# Reshaping a minibinder against a nitrite reductase small subunit

The starting design is a helical minibinder of 93 residues, lying against the small subunit of an assimilatory NAD(P)H nitrite reductase from Pseudomonadota.

Target sequence: MTNKHFACKVEDVPTDAAKIVTVSNMPIGVFKLNDGFHALLNICPHKGAALCEGPVCGTTKETDSTEFVYDRAGEIVRCAWHGWEFDIRSGEFLVDPKVKTRRFDVSVEGSDIYVHM

Starting binder sequence: MSEKEKKELLEKASKIELKLLRLLRKKLSKAESKEAQYDIISLVRQAKRKVNENMDIAKKSLKDMEEVLKEIKDEEFKKITKEAIDVLKKAVN

Computed backbone of the complex, before any changes:
């Protein structure tokens, strides 16, 4: 069973960075993407760094050619310590999706953003 | 070092990164923790990107790769990691 918890106002979430909030004593990063708002635990599963305080970016996509393509701008957050990259929508580590940070469902009511846990 | 030379080194590092990623994905059996291999691939990516943005972070990533390398038991992964370190060291100097 999950409960709705107020996280922040819509206007508090920056472009290209997370809004860091504390909900139920957990640090949570709230992100604005083109399809809405997303929330991840602000704890990197590797060494416990503040994951969501790292750069919001894209990642390098491998191709069949000798050229690498930068893709997914704004969809990735990178842990500042050892550079582990996570998909903001899914919480999955890009190198191995079996490794995840915790993701929380998000709802918006008017200008209020809620996380569900 | 010229911008052309740096670009060529970073392209070489990208090819090595791809080899490491493919090797990680190919191995089905686990004799060692994947955490160190995840670190190596992530640190190669970080070093490459930071060479032009923040040299201190790029150099720290290289130092961290040398420490993590001590935990790698797979000899092929270790050899390829050493190649990445050599290439990236040239790019930060």
């Amino acid at each position: 069973m999950t409960n709705k918890h107020f996280a922040c106002k819509v206007e508090d979430v920056p472009t290209d960075a997370a809004k860091i909030v504390t909900v139920s004593n957990m640090p949570i990063g709230v992100f604005k993407l083109n399809d809405g708002f997303h929330a991840l635990l602000n704890i990197c599963p590797h060494k416990g760094a503040a994951l969501c305080e790292g750069p919001v970016c894209g990642t390098t996509k491998e191709t069949d050619s000798t050229e690498f393509v930068y893709d997914r701008a704004g969809e990735i957050v990178r842990c500042a310590w050892h550079g582990w990259e996570f998909d903001i929508r899914s919480g999955e580590f890009l190198v191995d999706p079996k490794v995840k940070t915790r993701r929380f469902d998000v709802s918006v009511e008017g200008s209020d953003i809620y996380v569900h846990m | 070092m010229s911008e052309k030379e740096k670009k060529e080194l970073l392209e070489k590092a990208s090819k090595i990164e791809l080899k490491l990623l493919r090797l990680l994905r190919k191995k089905l059996s686990k004799a060692e923790s994947k955490e160190a291999q995840y670190d190596i691939i992530s640190l190669v990516r970080q070093a490459k990107r930071k060479v032009n943005e923040n040299m201190d972070i790029a150099k720290k990533s290289l130092k961290d790769m040398e420490e993590v390398l001590k935990e790698i038991k797979d000899e092929e992964f270790k050899k390829i990691t050493k190649e990445a370190i050599d290439v990236l060291k040239k790019a930060v100097n």

The binder's second helix makes most of the contact, running past the target's His46, His82, Trp84 and Val95 toward its Arg78 and Glu85. The first helix leans on a target loop bearing Glu62 and Phe68.

All structures and binding changes described here are a computer model's predictions, not experimental observations. Each trial makes swaps in the binder and is compared with the reference, the best design so far, which is initially the starting design.

## Trial 1: lysine 34 to asparagine, tyrosine 38 to phenylalanine

Lys34 has no steady contact with the target. Tyr38 nestles among the target's Trp84, Phe93, Val95, Asp96 and Val99, and hydrogen-bonds to Asp96.

The modelled interaction gets weaker, and the binder cannot be placed reliably. Phenylalanine lacks tyrosine's hydroxyl, so losing the Asp96 bond is a plausible cause, though the other swap may contribute.

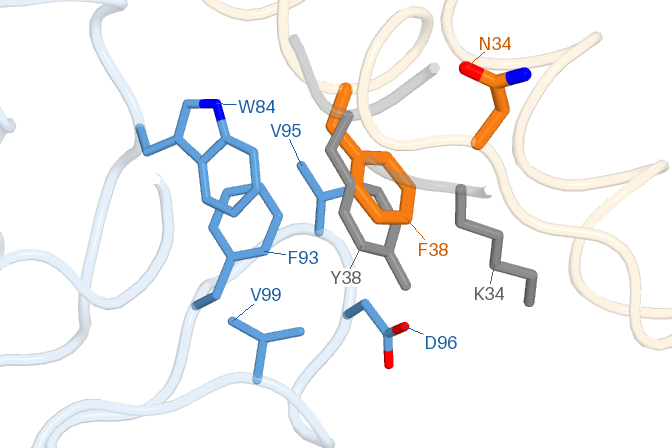
Binder tyrosine 38 to phenylalanine and lysine 34 to asparagine, with target Trp84, Phe93, Val95, Asp96 and Val99; old side chains are gray, new ones orange and target residues blue. Each close-up shows one of several predicted models, with close polar atoms joined by dashes; only those that persist from model to model count as bonds in the text.

## Trial 2: lysine 15 to glutamate, aspartate 39 to valine, leucine 43 to alanine

Lys15 grazes the target's Thr66 and Phe68. Asp39 hydrogen-bonds to the target's His46, His82 and Trp84, while Leu43 rests on that same His82.

The result is a predicted loss, with no dependable pose. Valine's side chain cannot hydrogen-bond and alanine offers little packing surface, so the hold around target His82 may suffer.

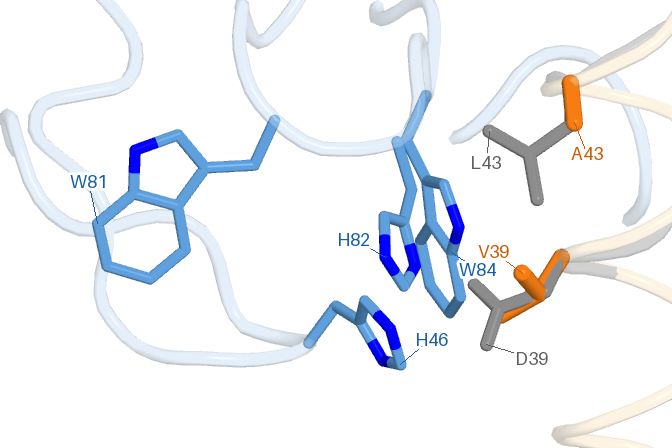
Binder aspartate 39 to valine and leucine 43 to alanine, overlaid on the earlier pose, with target His46, Trp81, His82 and Trp84.

## Trial 3: glutamate 35 to glutamine, leucine 43 to histidine

Glu35 touches and hydrogen-bonds to the target's His46, and Leu43 lies against its His82.

Predicted binding is weaker, and the binder's position is uncertain. Removing a charge or making a hydrophobic contact more polar could each be responsible.

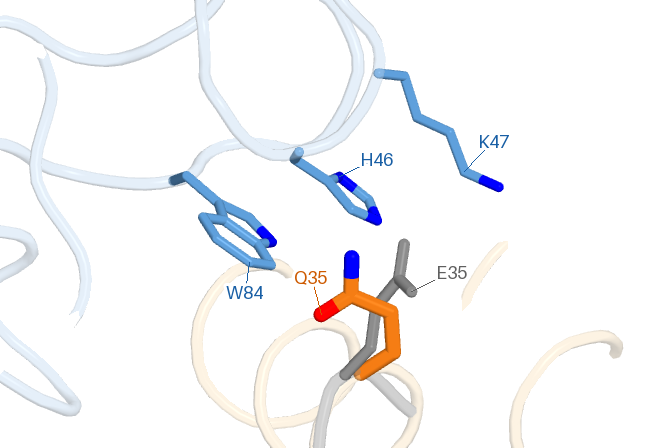
Binder glutamate 35 to glutamine, with target His46, Lys47 and Trp84.

## Trial 4: glutamate 35 to aspartate, aspartate 39 to arginine, arginine 49 to glycine

Glu35 and Asp39 both hydrogen-bond to the target's His46, and Asp39 also to its His82 and Trp84. Arg49 forms a salt bridge with target Glu85 but presses against the like-charged target Arg78.

The set is predicted to be harmful, and no convincing complex emerges. Aspartate shortens the reach at 35, arginine puts a bulky hydrogen-bond donor in place of an acceptor, and glycine tends to loosen helices. Any of these might matter.

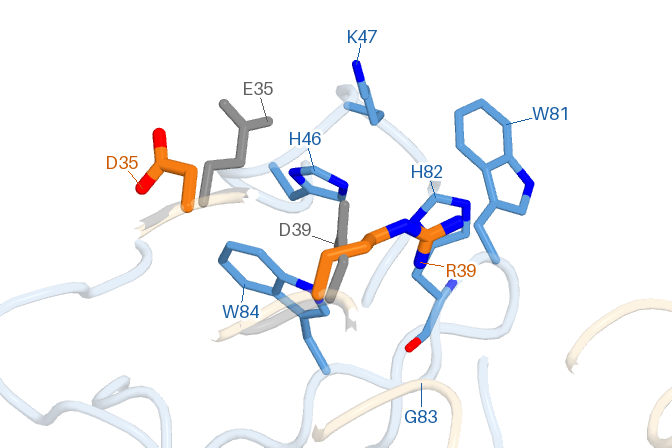
Binder aspartate 39 to arginine and glutamate 35 to aspartate, overlaid on the earlier pose, with target His46, Lys47, Trp81, His82 and Trp84.

## Trial 5: glutamine 46 to glutamate

Gln46 hydrogen-bonds to the backbone of the target's Trp81 and Gly83.

The swap brings a predicted loss and leaves the pose unresolved. Glutamate cannot donate hydrogen bonds as an amide does, which may matter while the residue faces this stretch of backbone.

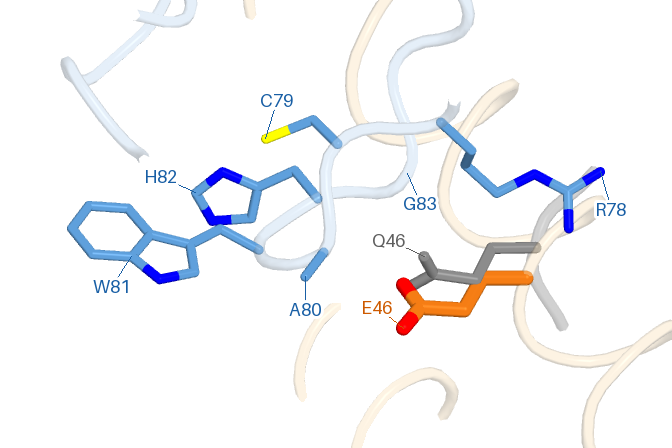
Binder glutamine 46 to glutamate, with target Arg78, Trp81, His82 and Gly83.

## Trial 6: serine 14 to isoleucine

Ser14, in the first helix, sits against the target's Phe68.

Predicted binding is weaker, with no trustworthy placement. Isoleucine would ordinarily suit an aromatic neighbour, and the contacts do not explain the result.

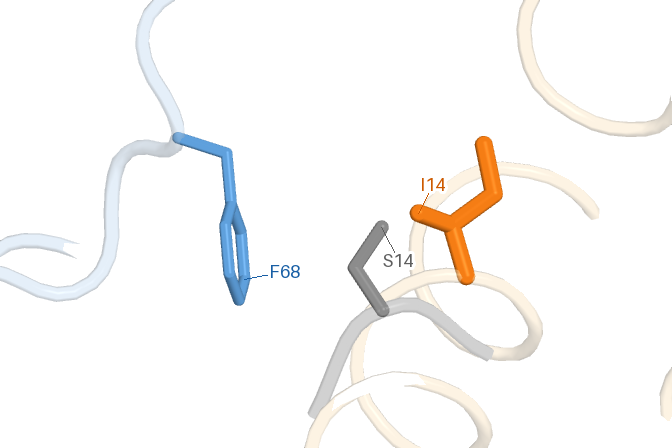
Binder serine 14 to isoleucine, overlaid on the earlier pose, with target Phe68.

## Trial 7: arginine 49 to methionine

Arg49 pairs with the target's Glu85 while crowding its positively charged Arg78.

The modelled interaction gets stronger, and this design becomes the reference. Met49 packs against target Thr59, Thr60 and Arg78, and binder Arg45 gains a hydrogen bond to the target's Thr60 backbone. Binder Ser14 loses touch with target Phe68, as does binder Ser42 with target Gly83. Relief of charge repulsion, with a long side chain still there to pack, probably outweighs the lost salt bridge.

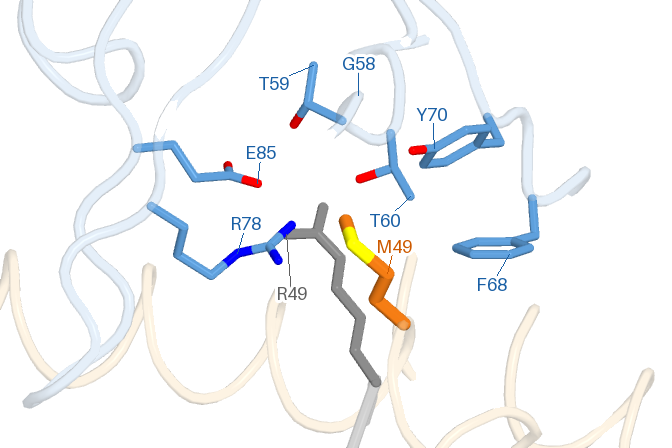
Binder arginine 49 to methionine, with target Thr59, Thr60, Arg78 and Glu85.

## Trial 8: lysine 48 to proline, aspartate 64 to isoleucine

In the new reference, Lys48 touches the target's Phe68, and the binder's Asp64, in the third helix, touches target His82.

The pair gives a predicted loss. The new residues keep those contacts, but amid other shifts binder Asp39 loses its hydrogen bond to target His82, and binder Tyr38 leaves target Val99. Proline may distort the main binding helix, although its effect is not isolated.

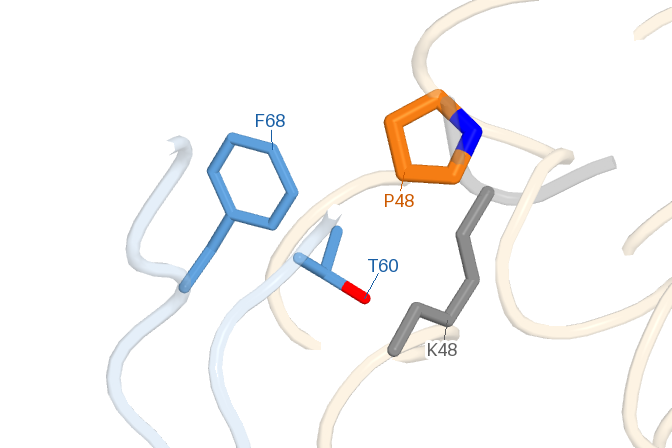
Binder lysine 48 to proline, with target Thr60 and Phe68.

## Trial 9: serine 42 to asparagine

Ser42 lies against the target's Trp84.

Predicted binding is much weaker, and the model finds no firm docking position. There is probably too little room for the larger amide where the helix meets the tryptophan.

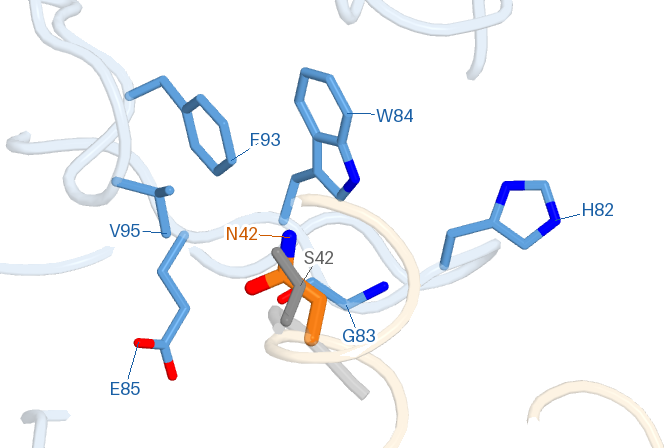
Binder serine 42 to asparagine, with target His82, Gly83, Trp84 and Glu85.

## Trial 10: serine 14 to isoleucine, glutamine 46 to glutamate

In the Met49 reference, Ser14 has no lasting target contact, and Gln46 rests on the target's Arg78.

Together the swaps are predicted to be helpful, and both enter the reference. Ile14 packs on target Thr66 and Phe68, Glu46 forms a salt bridge with target Arg78, and binder Lys48 gains a hydrogen bond to target Thr60.

Each swap alone gave a predicted loss in the starting design. Met49 may have shifted the fit, leaving room at 14 and turning 46 toward a positive partner, or the two swaps may depend on each other.

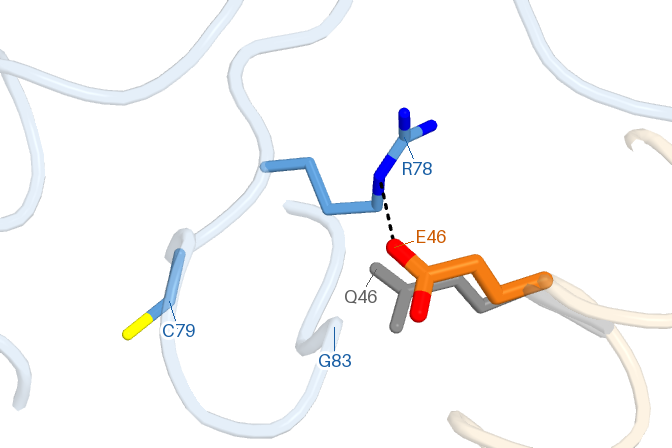
Binder glutamine 46 to glutamate, with target Arg78, Cys79 and Gly83.

## Trial 11: leucine 21 to phenylalanine, aspartate 39 to serine

Leu21 only brushes the target's Glu62 and Val95. Asp39 hydrogen-bonds to its His82 and Trp84.

A large predicted loss follows, without a credible pose. Serine may be too short to replace the carboxylate's bonds, or phenylalanine may crowd its surroundings.

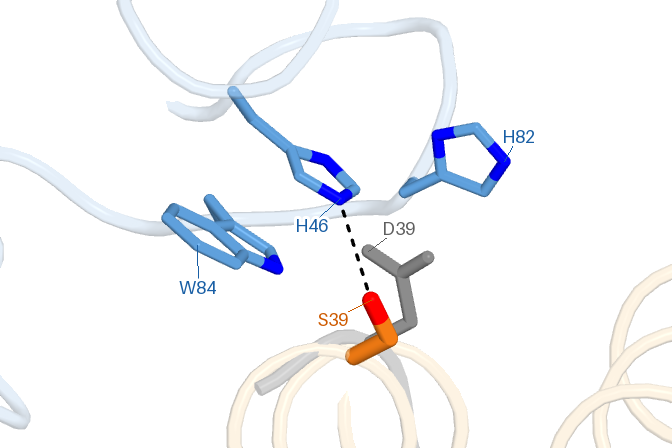
Binder aspartate 39 to serine, with target His46, His82 and Trp84.

## Trial 12: methionine 49 to tyrosine

Met49 now lies against the target's Thr59, Thr60 and Tyr70.

The modelled interaction gets much weaker. Tyr49 hydrogen-bonds to target Thr59, Glu85 and the Thr60 backbone, and presses on target Arg78. However, salt bridges vanish between binder Glu46 and target Arg78 and between binder Arg25 and target Glu62, as does binder Arg45's bond to the target's Thr60 backbone. In this orientation, the ring seems to gain contacts at its neighbours' expense.

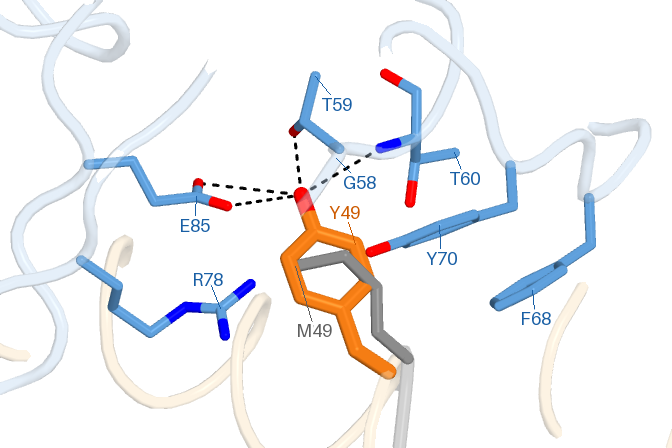
Binder methionine 49 to tyrosine, with target Thr59, Thr60, Tyr70, Arg78 and Glu85.

## Trial 13: valine 44 to leucine, methionine 49 to tyrosine, lysine 50 to glutamate

Val44 makes no consistent target contact, and Met49 packs on the target's Thr59, Thr60 and Tyr70. Lys50 sits near the like-charged target Arg78.

Predicted binding is stronger, and all three swaps are carried forward. Glu50 forms a salt bridge with target Arg78, whose bridge to binder Glu46 survives. Tyr49 now lies along target Cys57, Gly58, Thr59 and Tyr70, hydrogen-bonding to the Gly58 backbone and, through its own backbone, to Tyr70. Binder Glu11 and Asn52 reach target Phe68 and Tyr70 respectively, while binder Arg25 and Arg45 lose the same bonds as in trial 12.

Since tyrosine alone is predicted to be harmful, the accompanying swaps matter. Turning repulsion into attraction at 50 is the likeliest explanation, but Leu44, though still clear of the target, could act through the binder's fold.

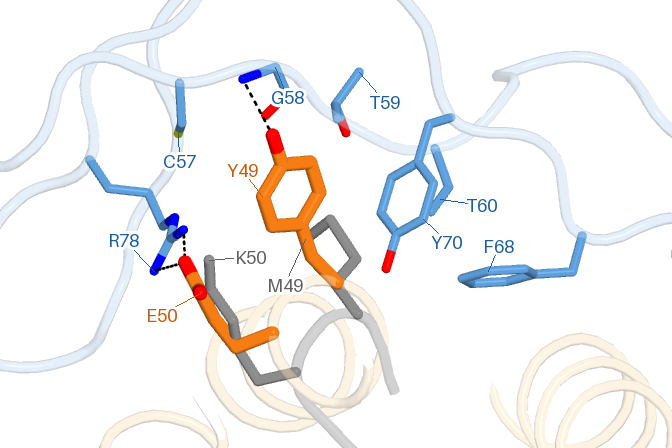
Binder methionine 49 to tyrosine and lysine 50 to glutamate, with target Cys57, Gly58, Thr59, Tyr70 and Arg78.

## Trial 14: leucine 10 to glutamine, lysine 15 to leucine, tyrosine 38 to valine

Leu10 touches the target's Phe68, and Lys15 its Thr66. Tyr38 packs among target Trp84, Phe93 and Val95 and hydrogen-bonds to target Asp96.

The combination is predicted to be very harmful, leaving the binder's placement in doubt. Valine has neither tyrosine's ring nor its hydroxyl, a likely cost, though the first-helix swaps may share the blame.

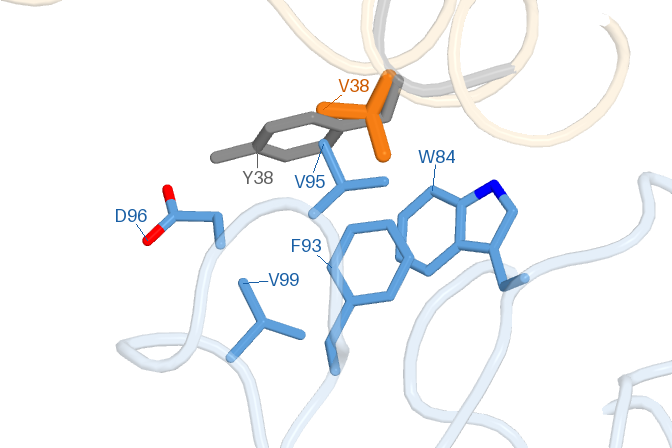
Binder tyrosine 38 to valine, overlaid on the earlier pose, with target Trp84, Phe93, Val95, Asp96 and Val99.

## Trial 15: leucine 21 to isoleucine, tyrosine 49 to arginine, glutamate 53 to glutamine

Leu21 skims the target's Val95. Tyr49 lines the target loop from Cys57 to Thr59 and, like Glu53, touches target Tyr70.

Predicted binding is far weaker, and no reliable arrangement is found. Arginine removes the ring and returns a positive charge near target Arg78, which may explain part of the loss.

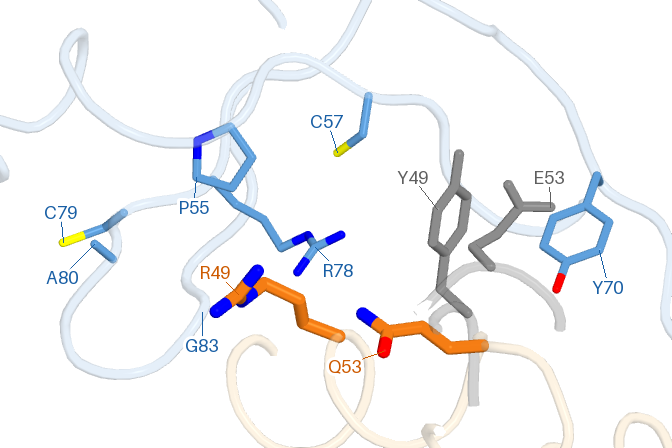
Binder tyrosine 49 to arginine and glutamate 53 to glutamine, overlaid on the earlier pose, with target Cys57, Tyr70 and Arg78.

## Trial 16: tyrosine 38 to histidine, tyrosine 49 to phenylalanine

Tyr38 occupies the target's Trp84 patch and bonds to its Asp96. Tyr49 spans the target's Gly58 loop and Tyr70.

The outcome is a large predicted loss. His38 keeps the bond to target Asp96 but no longer reaches Val95. Phe49 retains only packing on target Tyr70, which binder Asn52 and Glu53 now leave. Binder Arg25 and Arg45 regain their earlier bonds, apparently without compensating. Tyrosine's reach and hydroxyl may matter at either position.

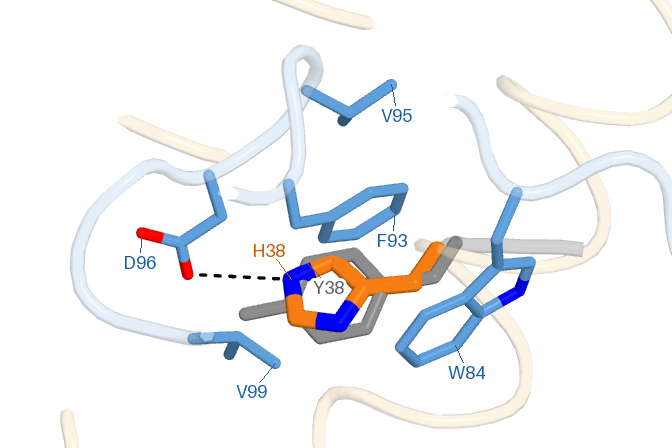
Binder tyrosine 38 to histidine, with target Trp84, Phe93, Val95, Asp96 and Val99.

## Trial 17: lysine 48 to tyrosine

Lys48 hydrogen-bonds to the target's Thr60 and lies against its Phe68.

The modelled interaction gets far weaker, with no well-defined pose. A rigid ring probably cannot follow the path of lysine's slender, flexible chain.

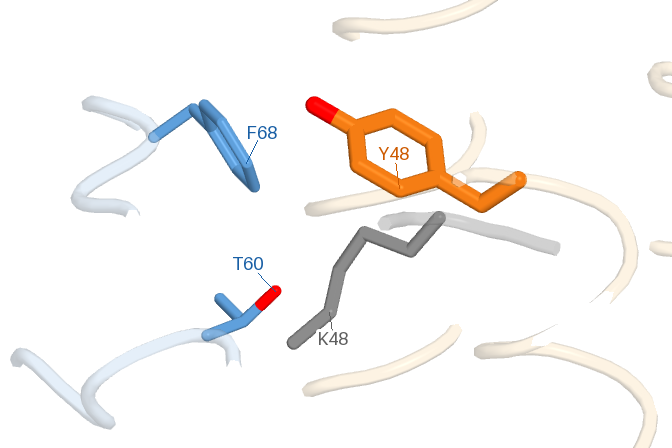
Binder lysine 48 to tyrosine, with target Thr60 and Phe68.

## The final design

The best design comes from trial 13. It differs from the start by Ile14, Leu44, Glu46, Tyr49 and Glu50. Its predicted binding is much stronger than the starting design's, and its interface is modelled with confidence.

Final binder sequence: MSEKEKKELLEKAIKIELKLLRLLRKKLSKAESKEAQYDIISLLREAKYEVNENMDIAKKSLKDMEEVLKEIKDEEFKKITKEAIDVLKKAVN

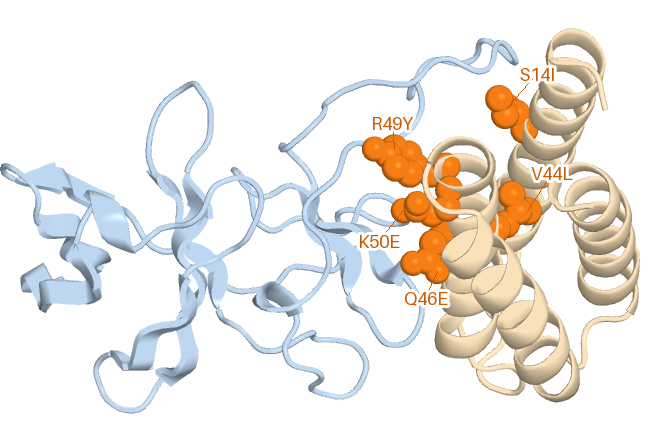
The whole final complex, with the target pale blue, the binder pale orange and the side chains that differ from the start as orange spheres.

## What this target wants from a binder

Around the target's Arg78, the predictions favor glutamates at binder positions 46 and 50, and no arginine at 49. Methionine suits 49, while tyrosine there is favored only alongside Leu44 and Glu50. Binder Arg45 supplies a positive charge where it has partners, the target's Glu62 and Glu85.

Around the target's Trp84, they favor keeping binder Tyr38 for packing and its bond to target Asp96, Asp39 as a hydrogen-bond acceptor, and a small Ser42. Binder Glu35 and Leu43 cover the target's histidines. Of these positions, only 42 was tested alone.

At the target's Phe68 loop, they favor hydrophobic Leu10 and Ile14 on the binder, the latter only with the changes at 46 and 49, and a flexible Lys48.

The predictions argue against extra bulk at 42, a ring at 48, proline within the second helix and positive charge facing the target's Arg78. They also caution against judging a swap apart from its neighbours, since the same side chain can bring a predicted loss in one design and belong to a predicted gain in another.